# A nanobody against the molybdopterin synthase sulfur carrier subunit

The target is the molybdopterin synthase sulfur carrier subunit from Acidobacteriota.

Target sequence: MRVQVLFFGVLRDLVGRASETLELDEDATVADVLEHYQSRIPKIREMLPSLALSVNQHYSGPGAVLGNGDEVALLPPVSGGACR

Starting nanobody, numbered sequentially along the chain: QVQLQESGGGLVQAGGSLRLSCAASGGTFTDYNMGWFRQAPGKEREFVAASDWSGKISYYADSVRGRFTISRDNAKNTVYLEMNSLKPEDTAVYYCAALRVTSPDLLVDAEYSFWGQGTQVTVSS

The predicted pose of the binder on its target:
Amino acid sequence: MRVQVLFFGVLRDLVGRASETLELDEDATVADVLEHYQSRIPKIREMLPSLALSVNQHYSGPGAVLGNGDEVALLPPVSGGACR
Amino acid sequence: QVQLQESGGGLVQAGGSLRLSCAASGGTFTDYNMGWFRQAPGKEREFVAASDWSGKISYYADSVRGRFTISRDNAKNTVYLEMNSLKPEDTAVYYCAALRVTSPDLLVDAEYSFWGQGTQVTVSS
Repeated sequence: MRVQVLFFGVLRDLVGRASETLELDEDATVADVLEHYQSRIPKIREMLPSLALSVNQHYSGPGAVLGNGDEVALLPPVSGGACR
Repeated sequence: QVQLQESGGGLVQAGGSLRLSCAASGGTFTDYNMGWFRQAPGKEREFVAASDWSGKISYYADSVRGRFTISRDNAKNTVYLEMNSLKPEDTAVYYCAALRVTSPDLLVDAEYSFWGQGTQVTVSS
């Protein structure tokens, strides 16, 4: 099945693209997508607890099962912990 | 060091099918995302398809989407490319390549560390 992944904020810079089109097995979940990206970019693994996830513009958890044509967005936090 | 050997190329009529195989040896196969690239005479090498380390996630060039299927068998250390509805434009040398799983871009040939010698696919009209 085909899924589009959208990247926002710092994630766009880390991945190097605003979106990617993935082909997934049937029964694939948002967690499978997350595992793929955190293996490619270890810094994403550090961000996982603070990322928001959506499927078709509705907030979702990593256990959500994906369907053909779904749009998964990875949304970084807007709050700045960087000023210390 | 990973060593890659492609097989399954040959001559086929337009509309036909071929299945390419790429056997990997050395190293740990699941440390690598695997890709297929192709190069026609006088053209730059282009991305065809990629499979991530788990085999659950794949990428395709737009020109082959819906016609080609990449898969991998981690128990056999082998990646496959099933090519259906072949066109004369698909005529090229096909290369299997391995990319370390921590590399950020599966679509860029310069990112791939290990390459096979290639197998010729010729599609006659």

All complexes described here are computed models, and all binding outcomes are predictions drawn from them, not measurements.

## CDR1 and CDR3 beside the target's arginines

Step 1 is N33D+T102S+L106I. The binder's Asn33 in CDR1 grazes target Arg40. In CDR3, Thr102 brushes target Ser39 and Arg40, while Leu106 rests on target His36 and Arg40. Following these substitutions, predicted binding is essentially unaltered, and the starting design remains the current lead.

Asp33 forms a salt bridge with target Arg40, and CDR3 gains contacts along target Ser39 to Ile41. However, Ile106 no longer reaches target His36, and the binder's Trp53 and Tyr59 lose hydrogen bonds to target Ser39 and Arg40, respectively. Gains and losses plausibly cancel.

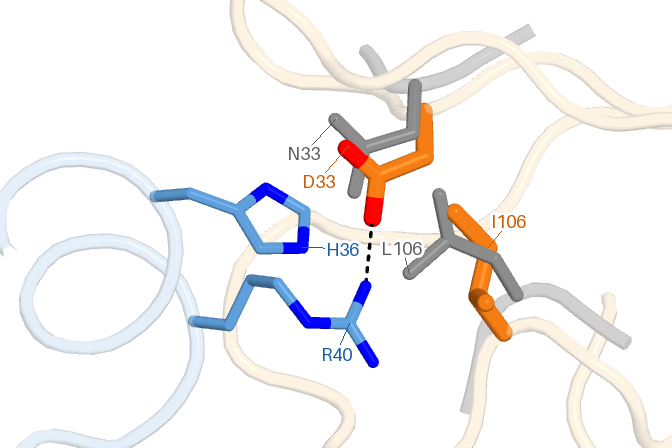
L106I and N33D near target His36 and Arg40, with old side chains in gray, new ones in orange and target residues in blue. These views use one predicted model apiece and draw its polar contacts as dashes; only those that persist from model to model count as bonds in the text.

Step 2, T30S+V108P, alters Thr30 in CDR1, which has no lasting contact, and Val108 in CDR3, which just reaches target Arg17. What the pair produces in the model is much weaker binding. No reliable complex emerges, so contacts cannot explain the loss. Proline restricts the backbone and might distort CDR3, but its effect is not isolated.

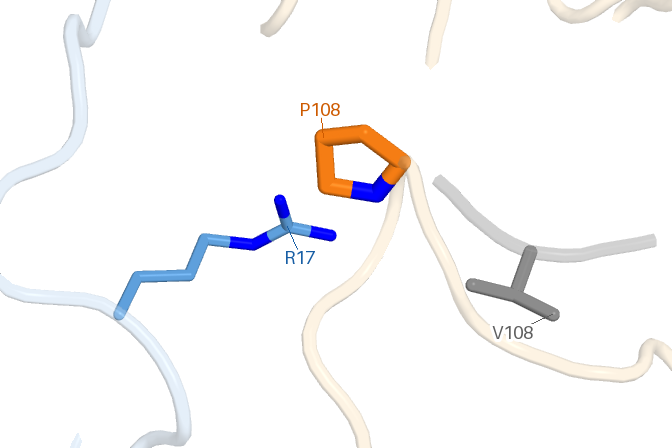
V108P beside target Arg17, laid onto the earlier design's pose.

Step 3 is N33H+D52S+T102N. Asn33 and Thr102 make only glancing contact, whereas Asp52 in CDR2 lies against target His36 and hydrogen-bonds to it. Under these substitutions, computed affinity moves sharply downward, and the binder's placement becomes uncertain. Serine is shorter than aspartate and uncharged, so it may fail to hold the histidine, although either companion could contribute.

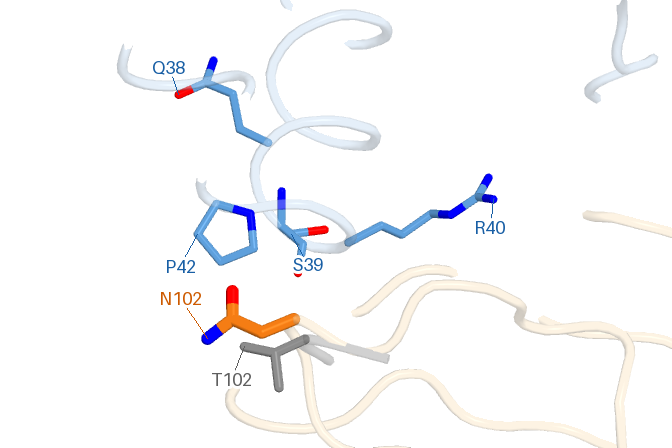
T102N with target Gln38, Ser39, Arg40 and Pro42.

## The leucine patch and the Arg17–Glu20 flank

Step 4 is I57V+T102Q+L107Y. The binder's Ile57 covers a patch formed by target Leu22, Leu24 and His36. Thr102 skims target Ser39 and Arg40, and Leu107 skims target Arg17. The combination is a predicted gain for binding and becomes the current lead.

Val57 covers the same patch, and Gln102 extends lightly to target Pro42. Tyr107 lies against target Arg17 and Glu20 and hydrogen-bonds to the glutamate. Elsewhere, the binder's Arg65 meets target Thr21 and Pro104 meets target Ile41, while Leu106 leaves target His36. The ring at 107 is a plausible contributor, since it offers a broad face to long charged side chains, but the credit belongs to the group.

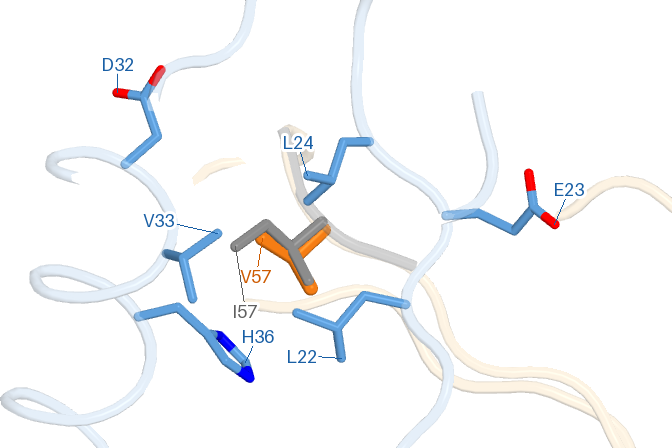
I57V among target residues including Leu22, Leu24 and His36.

Step 5, P104T+L106S+Y107F, stays within CDR3. Pro104 makes a backbone hydrogen bond to target Arg40 and leans on target Ile41, Leu106 rests on the same arginine, and Tyr107 spans target Arg17 and Glu20. The triple substitution severely compromises predicted affinity, leaving no dependable bound arrangement. Exchanging a rigid proline and a nonpolar leucine for small polar residues may cost both loop shape and packing.

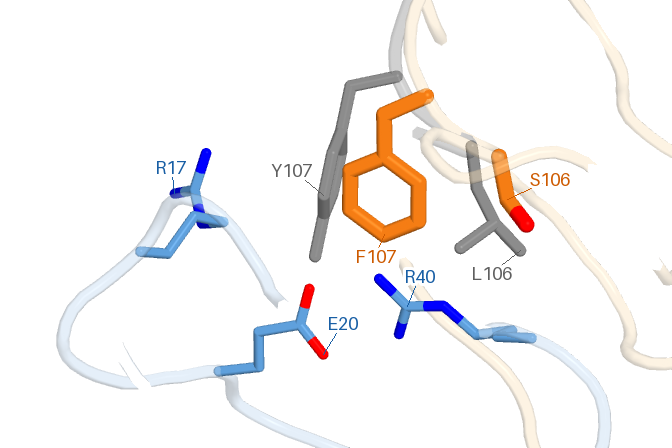
Y107F and L106S on the earlier design's pose, with target Arg17, Glu20 and Arg40.

## CDR2 between strand and helix

Step 6 is W53N+K56R+V57H. Trp53 lies over Glu35 and Ser39 of the target helix, hydrogen-bonding to the serine. Lys56 by now only brushes target Glu23 to Asp25 and Asp32, and Val57 occupies the leucine patch. Carrying these substitutions, the binder is expected to attach far less firmly. The model cannot place it with confidence. Polar histidine may fit the patch poorly, and asparagine gives up the aromatic surface at 53.

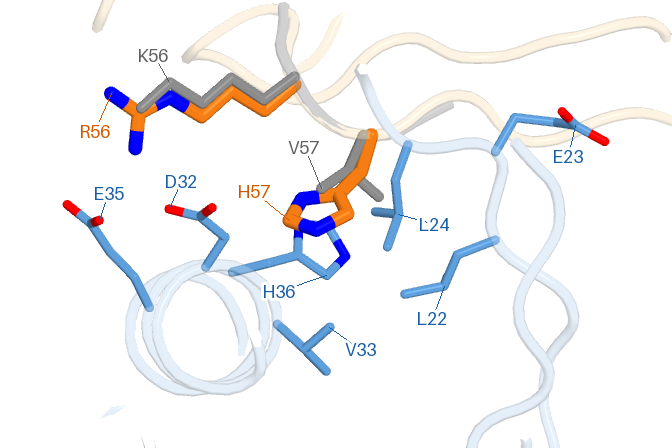
V57H and K56R on the earlier design's pose, near target Leu22, Leu24, Asp32 and His36.

Step 7 is S58I alone. Ser58 pairs with Glu23 of the target strand through a hydrogen bond between their backbones. Following S58I, predicted binding is greatly reduced, and no convincing complex forms. Isoleucine has the same backbone groups, so its bulk may be preventing the close approach that pairing requires. A residue that binds through its main chain can still be sensitive to side-chain identity.

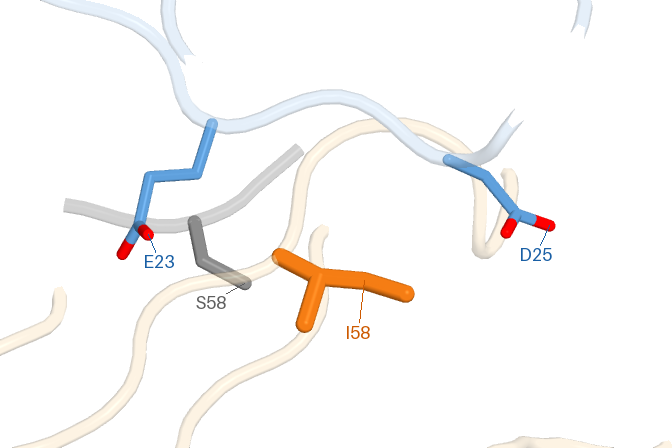
S58I beside target Glu23 and Asp25.

Step 8, W53Y, replaces the tryptophan that covers target Glu35 and Ser39 and hydrogen-bonds to the latter. What W53Y produces is tighter modeled binding, and this variant becomes the current lead. Tyr53 still rests on target Ser39 but directs its hydrogen bond to target Glu35. A phenolic hydroxyl is a good donor to a carboxylate, and the smaller ring may also sit more comfortably on the helix.

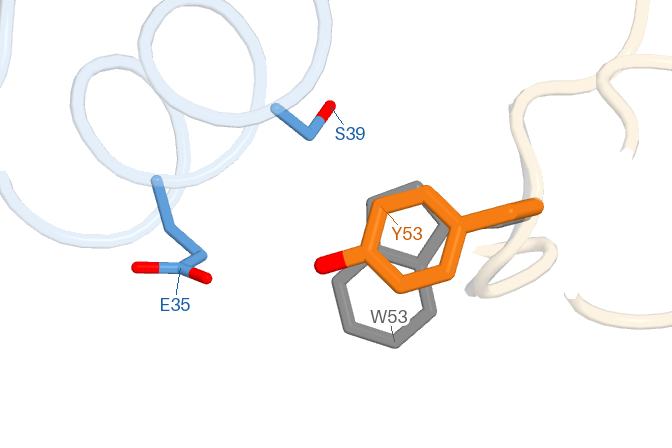
W53Y with target Glu35 and Ser39.

## Along the helix, from target His36 to Pro42

Step 9 is Q102S+P104L+Y107L. In the current lead, Gln102 presses on target Pro42, Pro104 engages target Arg40 and Ile41, and Tyr107 covers target Arg17 and Glu20. Under this combination, predicted affinity moves downward.

Ser102 keeps its proline contact and adds a backbone hydrogen bond with target Ser39, and Leu104 retains the partners of Pro104. Leu107 reaches target Arg17 but loses target Glu20 altogether. That loss, or a more flexible loop without proline, could outweigh the added bond.

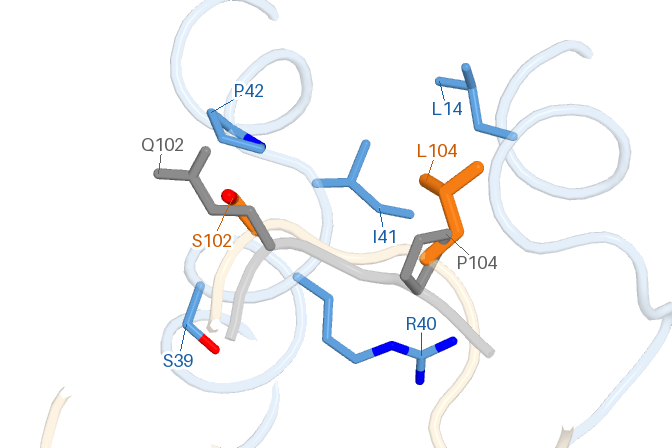
P104L and Q102S near target Leu14 and Ser39 to Pro42.

Step 10, D52S+V57D, changes Asp52, the hydrogen-bond partner of target His36, and Val57, which touches that histidine and target Leu22 and Leu24. The pair is a large predicted loss for binding, with no trustworthy complex to inspect. Burying a carboxylate against leucines should be costly. D52S has now appeared in two heavy losses, though never alone.

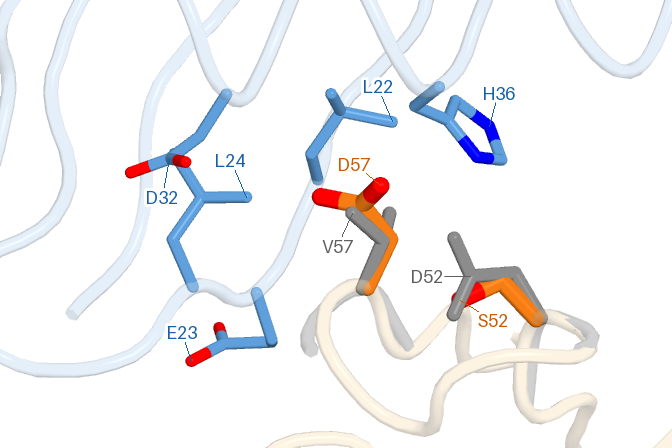
V57D and D52S on the earlier design's pose, near target Leu22, Leu24 and His36.

Step 11 is Y53Q+Y59T+V101N. Tyr53 engages target Glu35 and Ser39, and Val101 rests on that serine. Tyr59 hydrogen-bonds to target Glu20, His36 and Arg40 and also lies against target Leu22. These substitutions compromise computed affinity for the target. Gln53 and Asn101 make no stable contact, and Thr59 offers only a hydrogen bond to the backbone of target Thr21. A looser hold on the helix is the likely cost.

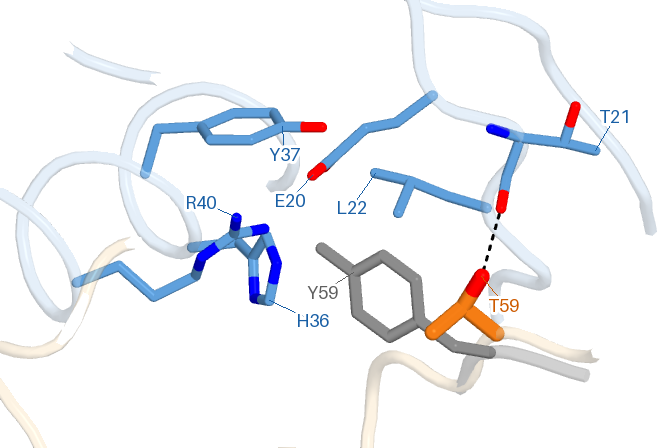
Y59T with target residues including Glu20, Thr21, Leu22 and His36.

## The CDR3 base and the surface around target Glu20

Step 12, A110S, alters a CDR3 alanine that has no steady partner on the target. Carrying A110S, the binder is predicted to attach with about equal firmness, and the substitution is not retained. Ser110 also stays clear of the target, so its hydroxyl presumably has nothing to add.

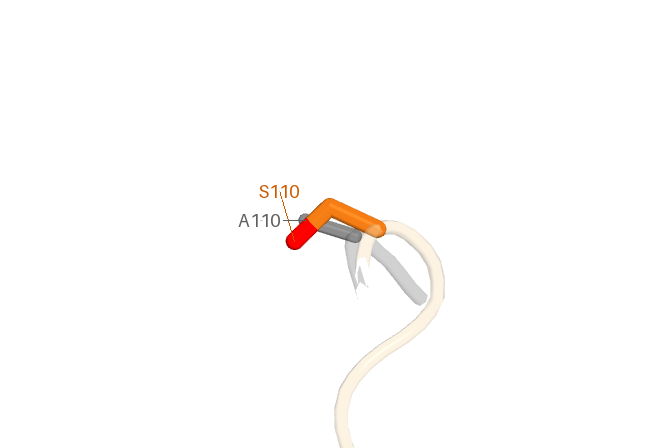
A110S, with no target residue close enough to be drawn.

Step 13 is Y59V+Y107F. Both tyrosines hydrogen-bond to target Glu20. Tyr59 also bonds to target His36 and Arg40 and touches target Leu22, while Tyr107 lies on target Arg17. Following Y59V+Y107F, predicted binding is enhanced, and the variant becomes the current lead.

Val59 contacts only target Leu22, and Phe107 keeps the ring against target Arg17 and Glu20. The contacts, being fewer, do not explain the gain. Perhaps the lost hydrogen bonds barely repaid the cost of stripping water from their partners. Y107F also featured in the loss at step 5, which points suspicion there toward its companions.

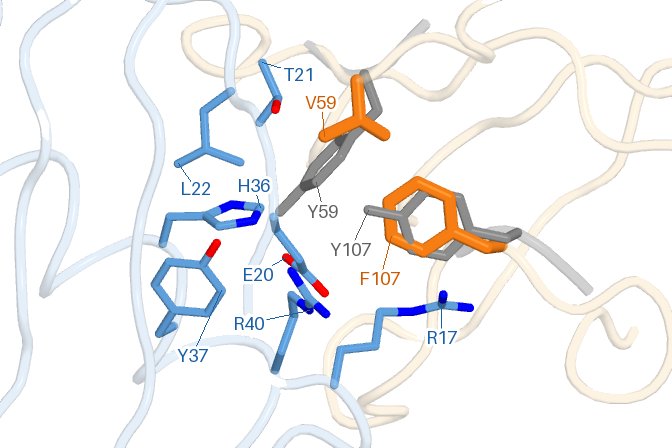
Y59V and Y107F near target Arg17, Glu20, Leu22, His36 and Arg40.

## CDR3 around target Arg40

Step 14 is V101A+S103N. Val101 now only grazes target Ser39 and Arg40, and Ser103 grazes the same arginine. Under this pair, modeled affinity drops steeply, and the binder finds no well-defined position. Such light contacts do not account for the result; these residues may instead support the conformation of CDR3.

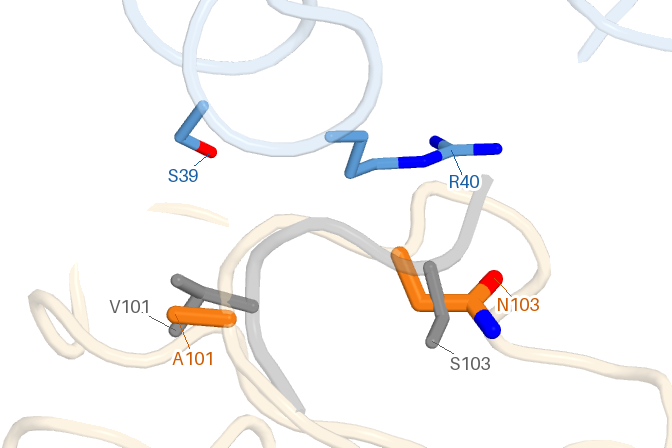
V101A and S103N on the earlier design's pose, with target Ser39 and Arg40.

Step 15, P104V, changes only the proline that bonds through its backbone to target Arg40 and rests on target Ile41. P104V is a large loss for predicted binding. Yet Val104 makes a backbone hydrogen bond with target Arg40 and lies against target Arg40, Ile41 and Pro42. Since contact has broadened, the likelier cause is the loss of the proline ring, which may hold the loop in its binding shape. The losses with threonine and leucine here fit that reading.

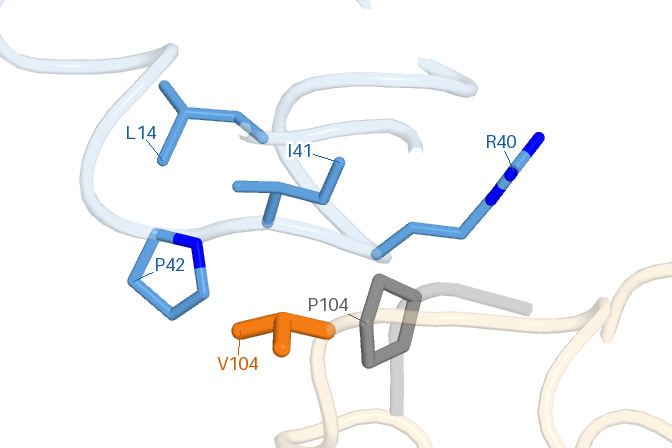
P104V with target Leu14, Arg40, Ile41 and Pro42.

Step 16 is V101I+L106P. Val101 lightly touches target Ser39 and Arg40, and Leu106 lies along that arginine. The pair badly compromises expected affinity. Ile101 and Pro106 keep the same partners, but the binder's Gln102 no longer presses on target Pro42. This suggests a shifted loop, possibly from the new proline's backbone constraint or the extra bulk at 101.

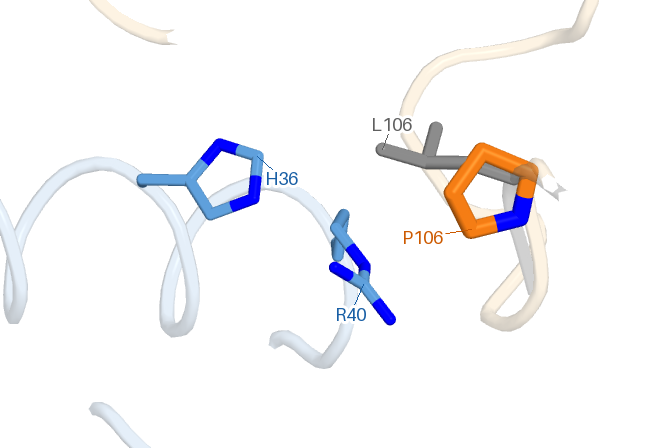
L106P beside target His36 and Arg40.

Step 17, K56S+L106P, changes Lys56, at the fringe of target Glu23 to Asp25, and Leu106 on target Arg40. Carrying both substitutions, the binder is predicted to attach much less firmly, and its bound position is unresolved. Proline at 106 is common to this loss and the preceding one, making it the natural suspect, although removing a positive charge near acidic target residues may also matter.

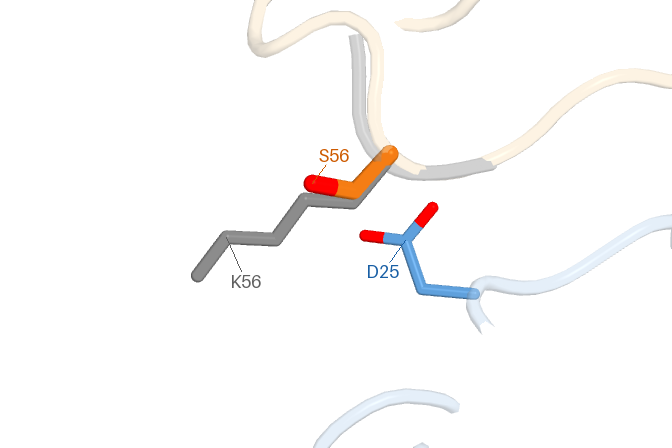
K56S beside target Asp25, laid onto the earlier design's pose.

## The assembled interface

The best design is the lead from step 13, which also inherits steps 4 and 8. It carries W53Y+I57V+Y59V+T102Q+L107F, has a confidently modeled interface, and is predicted to bind far better than the starting nanobody.

Final sequence: QVQLQESGGGLVQAGGSLRLSCAASGGTFTDYNMGWFRQAPGKEREFVAASDYSGKVSVYADSVRGRFTISRDNAKNTVYLEMNSLKPEDTAVYYCAALRVQSPDLFVDAEYSFWGQGTQVTVSS

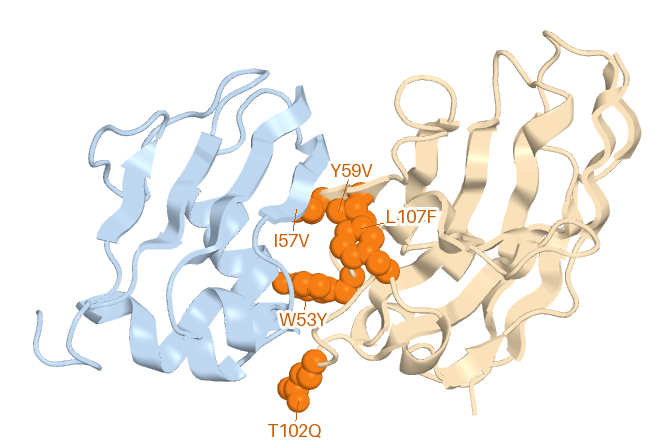
The final complex, with the target in pale blue, the binder in pale orange and side chains that differ from the start as orange spheres.

In CDR2, the predictions favor Asp52 against target His36, tyrosine over tryptophan at 53 beside target Ser39, and a small serine at 58 for backbone pairing with target Glu23. Compact nonpolar valines at 57 and 59 suit the leucine patch, though neither is tested alone. The framework's Tyr60 and Arg65 extend contact along the target strand.

In CDR3, they favor Gln102 on target Pro42, Pro104 and Leu106 around target Arg40, Asp105 in a salt bridge with target Arg17, and an aromatic ring at 107 across target Arg17 and Glu20.

The clearest substitutions to avoid are S58I and P104V. Combined substitutions also caution against polar or charged residues at 57, serine at 52, new prolines at 106 or 108, and changes at 101 or 103. Overall, the predictions appear to favor close packing and a preserved CDR3 shape over additional hydrogen bonds.